# Designing a minibinder against 6-carboxy-5,6,7,8-tetrahydropterin synthase

Target, 6-carboxy-5,6,7,8-tetrahydropterin synthase: MYEVRVEADFVAAHFLTDYHGKCERLHGHNYRVLAHAQGTELDEGGMLFDFGILKKALREVCAQLDHRNLNDFSFFNGNPSAERIAEFIFTEIKKLSPDCPLVAVDVYETPTSRARFYQENRLVLKS

Starting binder, 81 residues: QDLAGLTIPEFADLAERMIRRREFDSYADAVAAAIVQLQKNGKDAAGKDGEVGREIRALFARIRRVWRRVDREDRLRALRQ

Predicted starting complex, target first:
Amino acid sequence: MYEVRVEADFVAAHFLTDYHGKCERLHGHNYRVLAHAQGTELDEGGMLFDFGILKKALREVCAQLDHRNLNDFSFFNGNPSAERIAEFIFTEIKKLSPDCPLVAVDVYETPTSRARFYQENRLVLKS
Amino acid sequence: QDLAGLTIPEFADLAERMIRRREFDSYADAVAAAIVQLQKNGKDAAGKDGEVGREIRALFARIRRVWRRVDREDRLRALRQ
Repeated sequence: MYEVRVEADFVAAHFLTDYHGKCERLHGHNYRVLAHAQGTELDEGGMLFDFGILKKALREVCAQLDHRNLNDFSFFNGNPSAERIAEFIFTEIKKLSPDCPLVAVDVYETPTSRARFYQENRLVLKS
Repeated sequence: QDLAGLTIPEFADLAERMIRRREFDSYADAVAAAIVQLQKNGKDAAGKDGEVGREIRALFARIRRVWRRVDREDRLRALRQ
């Protein structure tokens, strides 16, 4: 089994909705994103999947979110949690690169707080 | 104009002062404050031309430039210990 991993980041904001229930301040995060592809077969060049293609797809999706208010994205339905951001990024990478054996997307909201979206029937990823 | 608030250039000046005073916890928080200000200004500019887009890009470029300079100064100060 082989794995390819690429990384990108973006800066975005979202509302803090549950701090005392009355605060509507936007709060910003530096999001770090990892995209994981896995498979058992390599091409003639010895690659599972081209890093450049996957990194470009990841960067394009991150650019959609960068310097934005994430509460404005309908996909998040008013709650742009790291879990939903990871799902969004996974979904959009698959649209841009359908042949990529993408198995998981990690989103770090802080250096120590990570959410992961993955497809249940492909791989069980252990933290 | 009425009593609504700051223009984008006025906010840019304020944001620069706030960054120099270390009043933002992070670059991302400075970006969030700019997004709030843009939302206050942007909805009323319906039918806007390319000038609004240039103002938005200039705002973020200025915030980033000021942040980088302040961050560099802080790093240099830390190295002198």

The site combined the target's strand residues Val11 and His27 to His29 with its loop residues Leu26, His67 and Arg68. The binder met it mainly through helix 2, with Phe60 reaching in from helix 3. All structures and binding effects described here were computed, and none was measured.

Each step made one or more replacements in the binder and was compared with the reference, the best design up to that point.

## The helices and the connecting loop

The first step paired K40R in helix 2 with E55Q in helix 3, and predicted affinity was essentially unchanged. Neither position held a steady contact with the target, before or after. Elsewhere, the binder's Gln39 gained a hydrogen bond to the target's Asn69, while its Tyr27 lost one to the target's His67, and some packing shifted. Contacts could evidently rearrange without a net benefit, and the starting design remained the reference.

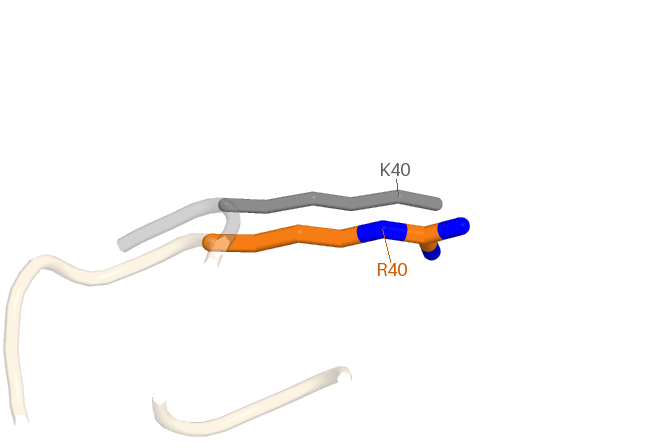
K40R, with the old side chain in gray and the new one in orange; target residues, blue in these close-ups, are too distant to appear here. The close-ups each come from a single predicted structure, whose polar contacts are dashed; the description keeps to bonds found in a majority of the models.

Step 2 combined A32M with F60L, and predicted binding was weaker. The binder's Ala32 had rested against the target's His27, and its Phe60 against the target's His67. The variant could not be placed on the target with confidence. Methionine may have crowded a tight spot, or leucine may have been a poor substitute for a flat ring, but the two effects could not be separated.

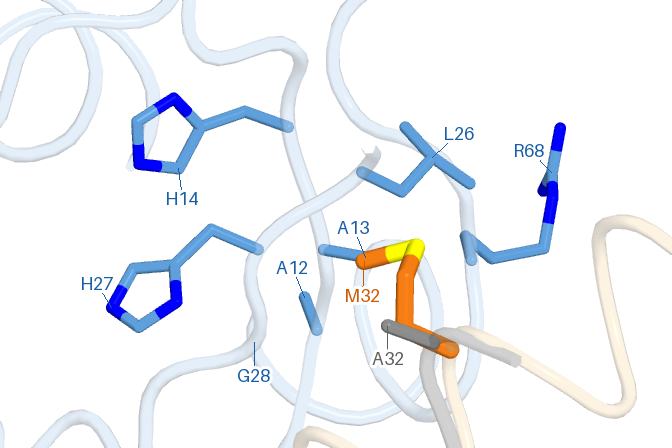
A32M laid onto the earlier pose, near target residues including Leu26, His27 and Gly28.

With A45L in the loop and R62K in helix 3, step 3 gave higher predicted affinity and became the reference. Ala45 had made no steady contact, whereas Leu45 grazed the target's His67 and Arg68. Position 62 had no steady contact in either form. The binder's Ile35 also gained packing on target His67 and its Gln39 a hydrogen bond to target Asn69, while Ala32 lost its contact. Those shifts had appeared in step 1 without benefit, so Leu45 was the more plausible contributor, although this step did not isolate it.

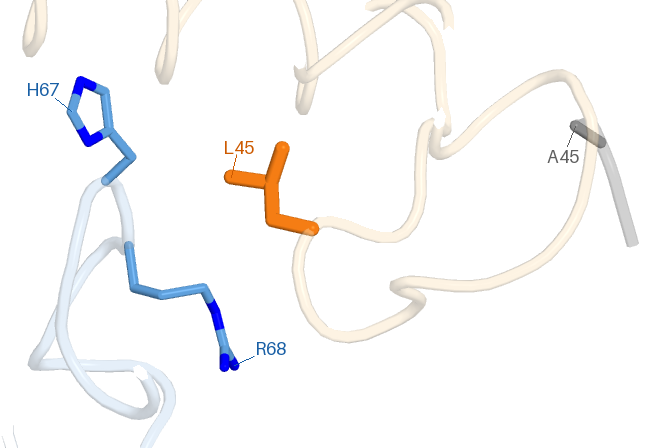
A45L beside the target's His67 and Arg68, with the old binder laid onto the new pose.

## Helix 2 against the target's strands

Y27H and V31Q, made together in step 4, lowered predicted affinity. In the reference, both Tyr27 and Val31 lay against the target's Val11, and Val31 also met the target's His67. No reliable arrangement emerged for the variant. A valine side chain offers no hydrogen-bonding partner, so covering it with a smaller polar ring and an amide probably gave up useful nonpolar contact.

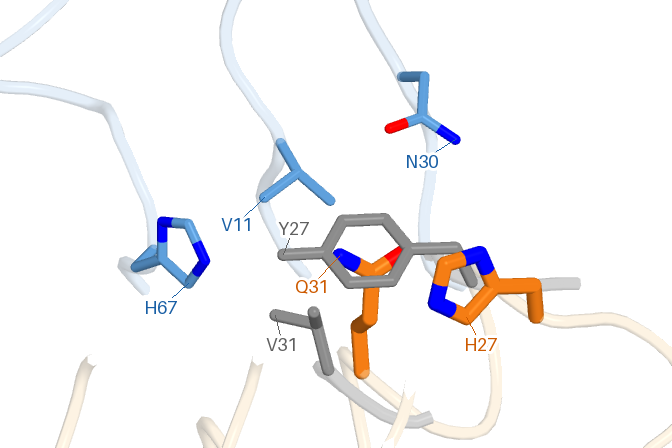
Y27H and V31Q with the target's Val11, Asn30 and His67.

Step 5 made the single replacement A28N, and predicted binding was much weaker. The binder's Ala28 had sat against the target's Gly28 and His29; with asparagine, the docking became uncertain. Glycine has no side chain and lets a helix approach the backbone closely. A methyl group suits such a spot, whereas asparagine probably needed more room and partners for its amide.

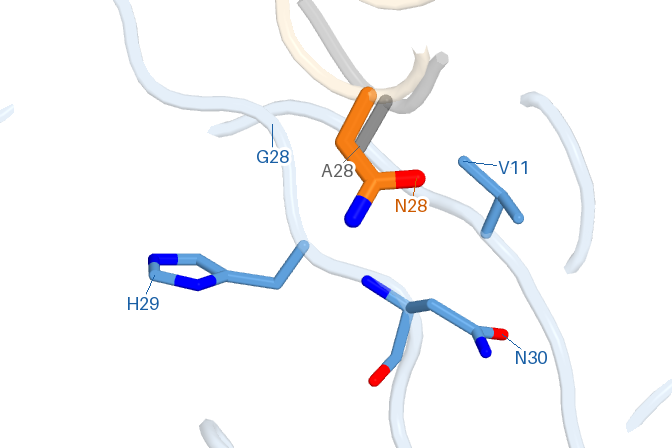
A28N facing the target's Val11, Gly28, His29 and Asn30.

Predicted affinity also fell sharply in step 6, which joined A28T to K48W in the loop. Again there was no dependable model of the complex. Lys48 had lacked any steady target contact, which cast suspicion on position 28, where threonine added a branch close to the backbone. This agreed with a tight fit against the target's Gly28, though the tryptophan could have done harm of its own.

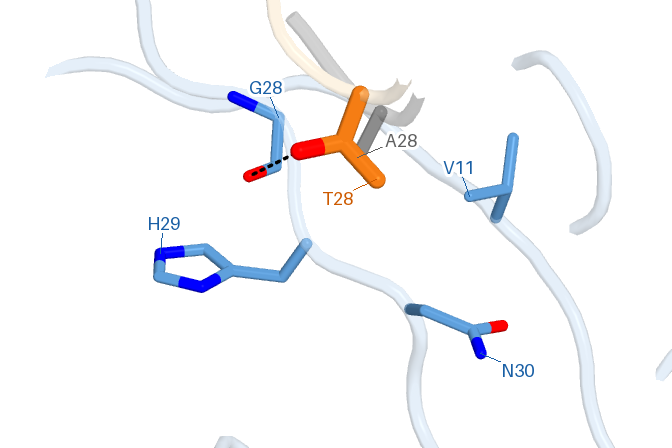
A28T facing the target's Val11, Gly28, His29 and Asn30.

## The contacts around target Asn69 and the supporting helix

Step 7 introduced Q39M and L45I, and predicted binding was far weaker. Gln39, on helix 2, had formed hydrogen bonds to the target's Asn69 and Asp72, while Leu45 had brushed its His67 and Arg68. The variant's position on the target was unresolved. Methionine is similar to glutamine in length but lacks the amide that donates and accepts hydrogen bonds. That loss was a reasonable explanation, with the altered shape at position 45 a possible further cost.

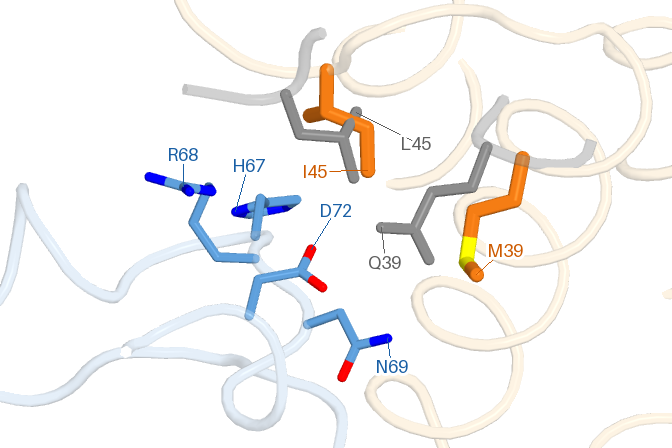
Q39M and L45I near the target's His67, Arg68, Asn69 and Asp72.

Step 8 changed only helix 1, through F11I, and predicted affinity was much higher. Neither Phe11 nor Ile11 contacted the target steadily. The binder's Ala32 regained its packing on target His27, and its Ile35 lost contact with target His67, shifts too modest to explain the result. Isoleucine may have improved the binder's internal packing and so the placement of helix 2. This design became the reference.

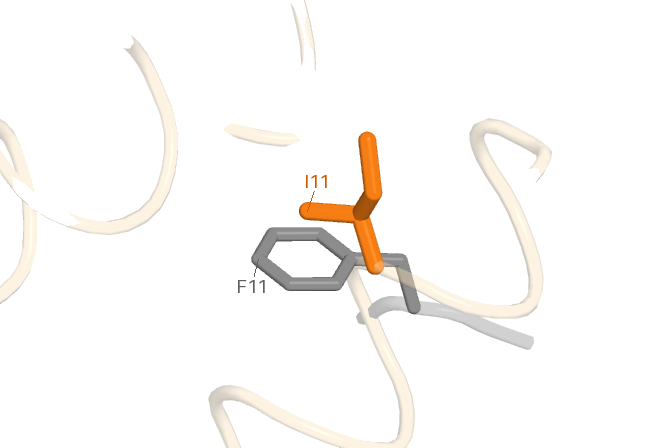
F11I, with no target residue close enough to be drawn.

Three replacements along helix 2, Y27M, V31A and Q39Y, gave much weaker predicted binding in step 9. The reference's Tyr27 and Val31 had both packed on the target's Val11 and His67, with Tyr27 also hydrogen bonded to that histidine. Gln39 had bonded to the target's Asn69 and Asp72. The variant lacked a trustworthy binding geometry. It had exchanged a ring and hydroxyl for a flexible chain, shortened a nonpolar side chain and put a bulky ring in place of an amide, any of which could have mattered.

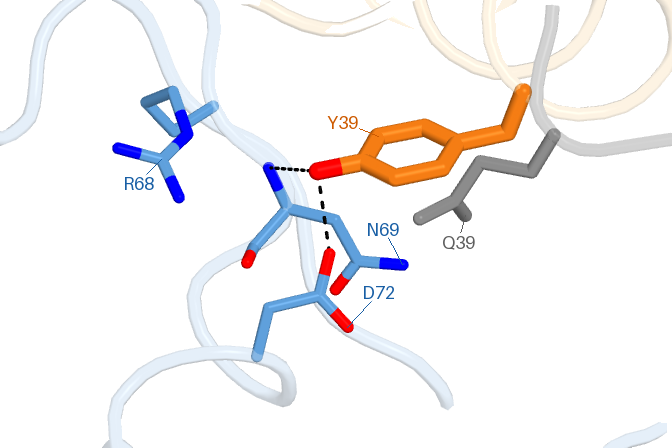
Q39Y beside the target's Arg68, Asn69 and Asp72.

## The binder's loop beside target Arg68

Step 10 made L45I on its own, and predicted affinity was lower. Leu45 had only skimmed the target's Arg68 and Asn69, whereas Ile45 packed properly against Arg68. A fuller contact was therefore no guarantee of improvement. Isoleucine branches nearer the backbone than leucine and may have suited the loop's conformation less well. The drop was smaller than in step 7, hinting that Q39M had also cost something, although the references differed.

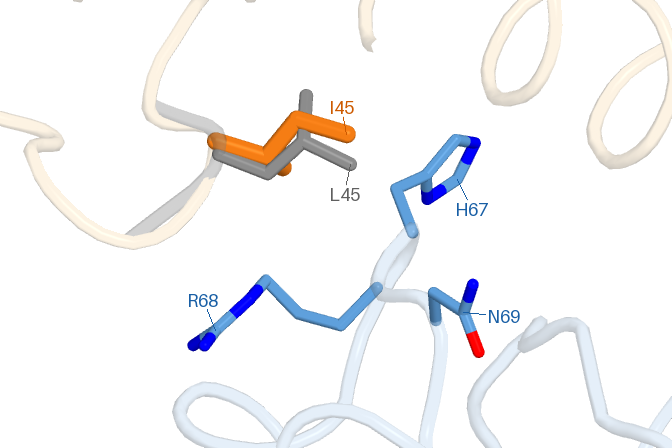
L45I with the target's His67, Arg68 and Asn69.

The pair L45A and A46G came in step 11, and predicted binding was much weaker. The contacts changed little: Ala45 lightly touched the target's His67 and Arg68, and position 46 grazed that arginine both before and after. They did not account for so large a loss. Removing nonpolar bulk and adding a flexible glycine may have loosened the loop.

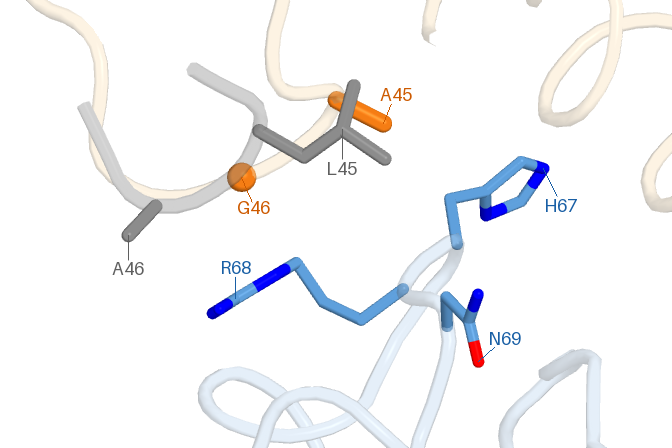
L45A and A46G with the target's His67, Arg68 and Asn69.

L45Q alone, in step 12, left predicted affinity far lower. Gln45 kept a marginal contact with the target's Arg68 but lost leucine's touch on Asn69. The binder's Ile35 gained packing on target Leu26, while its Lys48 came close to target Arg68, bringing positive charges together. That repulsion may have contributed. Taken together, the variants at position 45 suggested that leucine's size, shape and nonpolar character all helped to organize the loop.

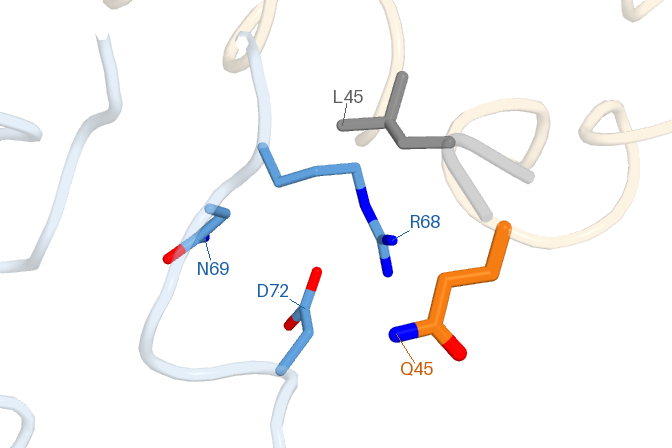
L45Q near the target's Arg68, Asn69 and Asp72.

## The surfaces at target His27 and His67

Step 13 brought together D29N, A32R and F60L, and predicted binding was far weaker. The binder's Asp29 had accepted a hydrogen bond from the backbone of target Gly28. Its Ala32 and Phe60 had packed on the target's His27 and His67, respectively. No convincing complex was obtained. Asparagine can still accept a hydrogen bond, though usually less strongly than a carboxylate. As in step 2, a long side chain at 32 came with leucine at 60, so responsibility remained unclear.

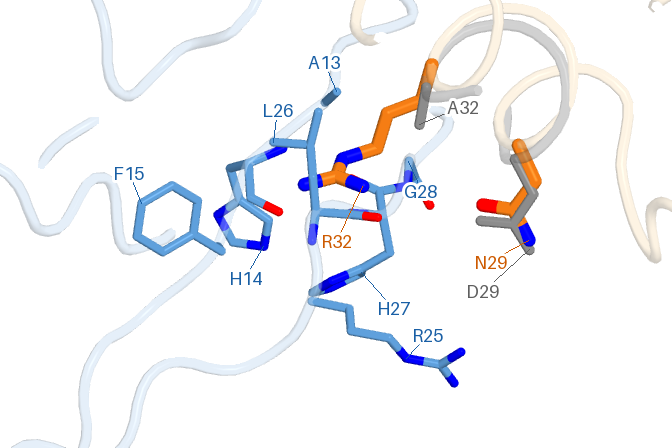
A32R and D29N laid onto the earlier pose, near target residues including Arg25, Leu26, His27 and Gly28.

In step 14, F60H by itself made predicted affinity much lower. His60 kept phenylalanine's packing on the target's His67 and even added a hydrogen bond to it. The binder's Ile35 also gained contact with that histidine, but its Tyr27 lost its own hydrogen bond there, and Ala32 came away from target His27. The smaller, more polar ring may have competed with the tyrosine and paid a price for shedding water.

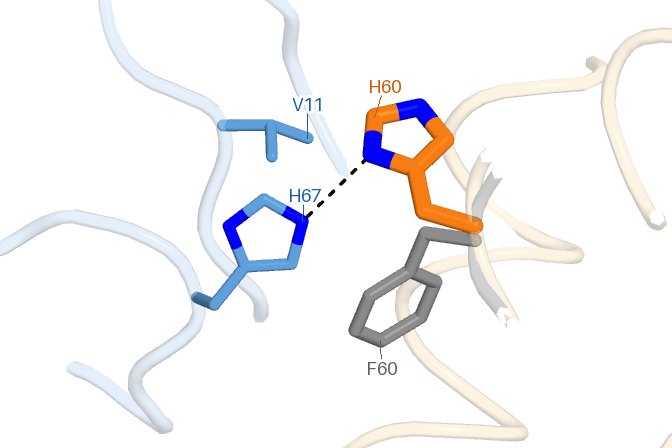
F60H with the target's Val11 and His67, the old binder laid onto the new pose.

Step 15 combined V36L in helix 2, K43F in the loop and F60W in helix 3. Predicted binding was stronger, and the variant became the reference. Trp60 preserved the packing on target His67, and the binder's Ile35 gained contacts with target His67 and Asn69. Leu36 touched target Leu26 more lightly than Val36 had, while position 43 still had no steady contact. Tryptophan's broad ring offered a plausible way to cover the histidine, but the gain could be assigned only to the three replacements together.

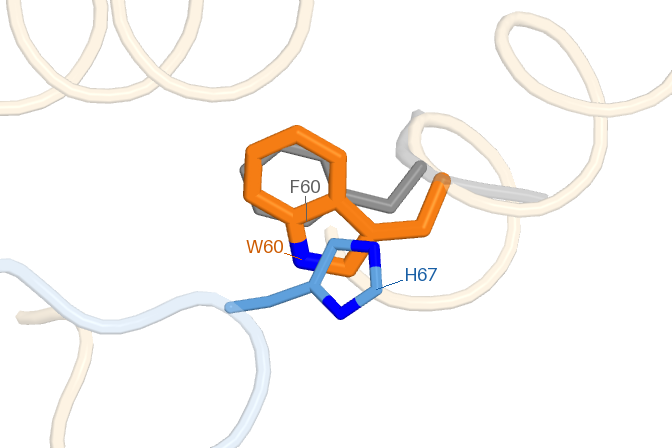
F60W against the target's His67.

Y27T, A32L and I35W followed in step 16, and predicted affinity dropped steeply. The reference's Tyr27 had packed on target Val11 and hydrogen bonded to target His67. Its Ala32 had fitted against the target's Leu26 and His27, and its Ile35 against His67, Arg68 and Asn69. The variant's placement was too uncertain to interpret. Threonine probably lacked tyrosine's reach, while the two larger side chains may have pushed helix 2 away.

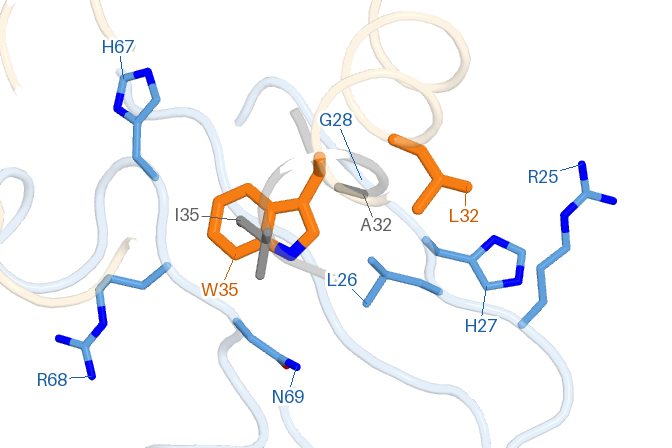
I35W and A32L among target residues including Leu26, His27, His67, Arg68 and Asn69.

Step 17 made Y27Q, I35E and W60L, and predicted binding was much weaker. All three original side chains had engaged the target's His67, and the variant had no well-defined position on the target. Glutamate might seem a good partner for the target's nearby Arg68, but here it replaced nonpolar packing just as both aromatic side chains were removed. Their combined loss probably left the histidine poorly covered.

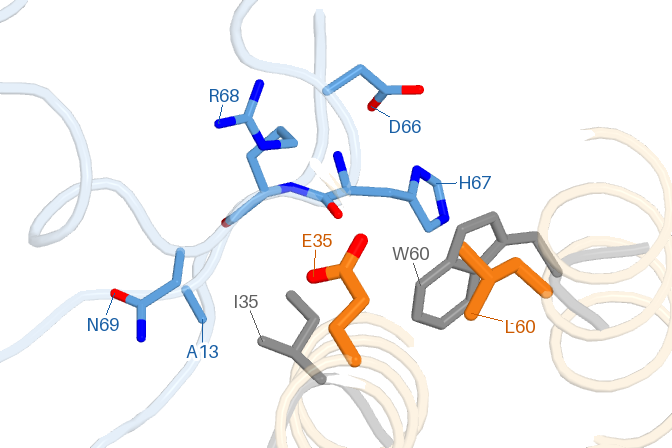
I35E and W60L laid onto the earlier pose, near target residues including His67, Arg68 and Asn69.

## The interface as a whole

The best design came from step 15 and carried F11I, V36L, K43F, A45L, F60W and R62K. Its predicted affinity was much higher than that of the start, and its interface was modelled with confidence.

Final binder: QDLAGLTIPEIADLAERMIRRREFDSYADAVAAAILQLQKNGFDLAGKDGEVGREIRALWAKIRRVWRRVDREDRLRALRQ

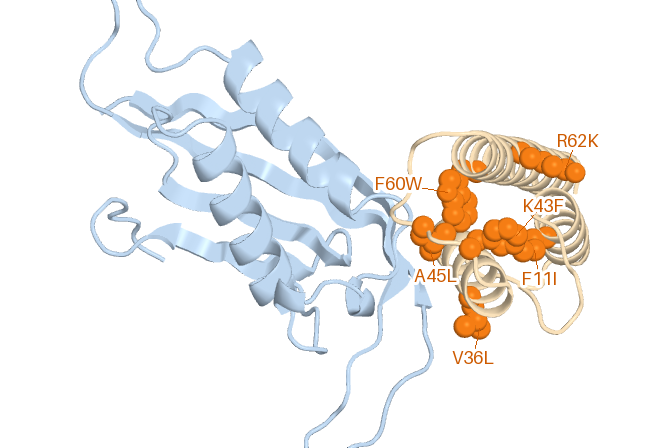
The final complex, with the target in pale blue, the binder in pale orange and the side chains that differ from the start as orange spheres.

The predictions favored a close-fitting helix 2, with alanine at binder position 28 against target Gly28 and His29. Around target Val11 and His67, they favored Tyr27, the nonpolar Val31 and Ile35, and a large, mostly nonpolar ring at 60. Ala32 fitted against target Leu26 and His27, while Asp29 bonded to the target's Gly28 backbone and Gln39 to its Asn69 and Asp72. Support for keeping positions 27, 29, 31, 32, 35 and 39 came from their contacts and from combined replacements, so it was less direct.

Beyond the main contacts, the predictions preferred isoleucine at binder position 11 and leucine at 45. They argued against asparagine at 28, histidine at 60, and isoleucine or glutamine at 45. More tentatively, they disfavored added bulk at 28 or 32, leucine at 60, loss of the amide at 39, and a positive charge close to the target's Arg68.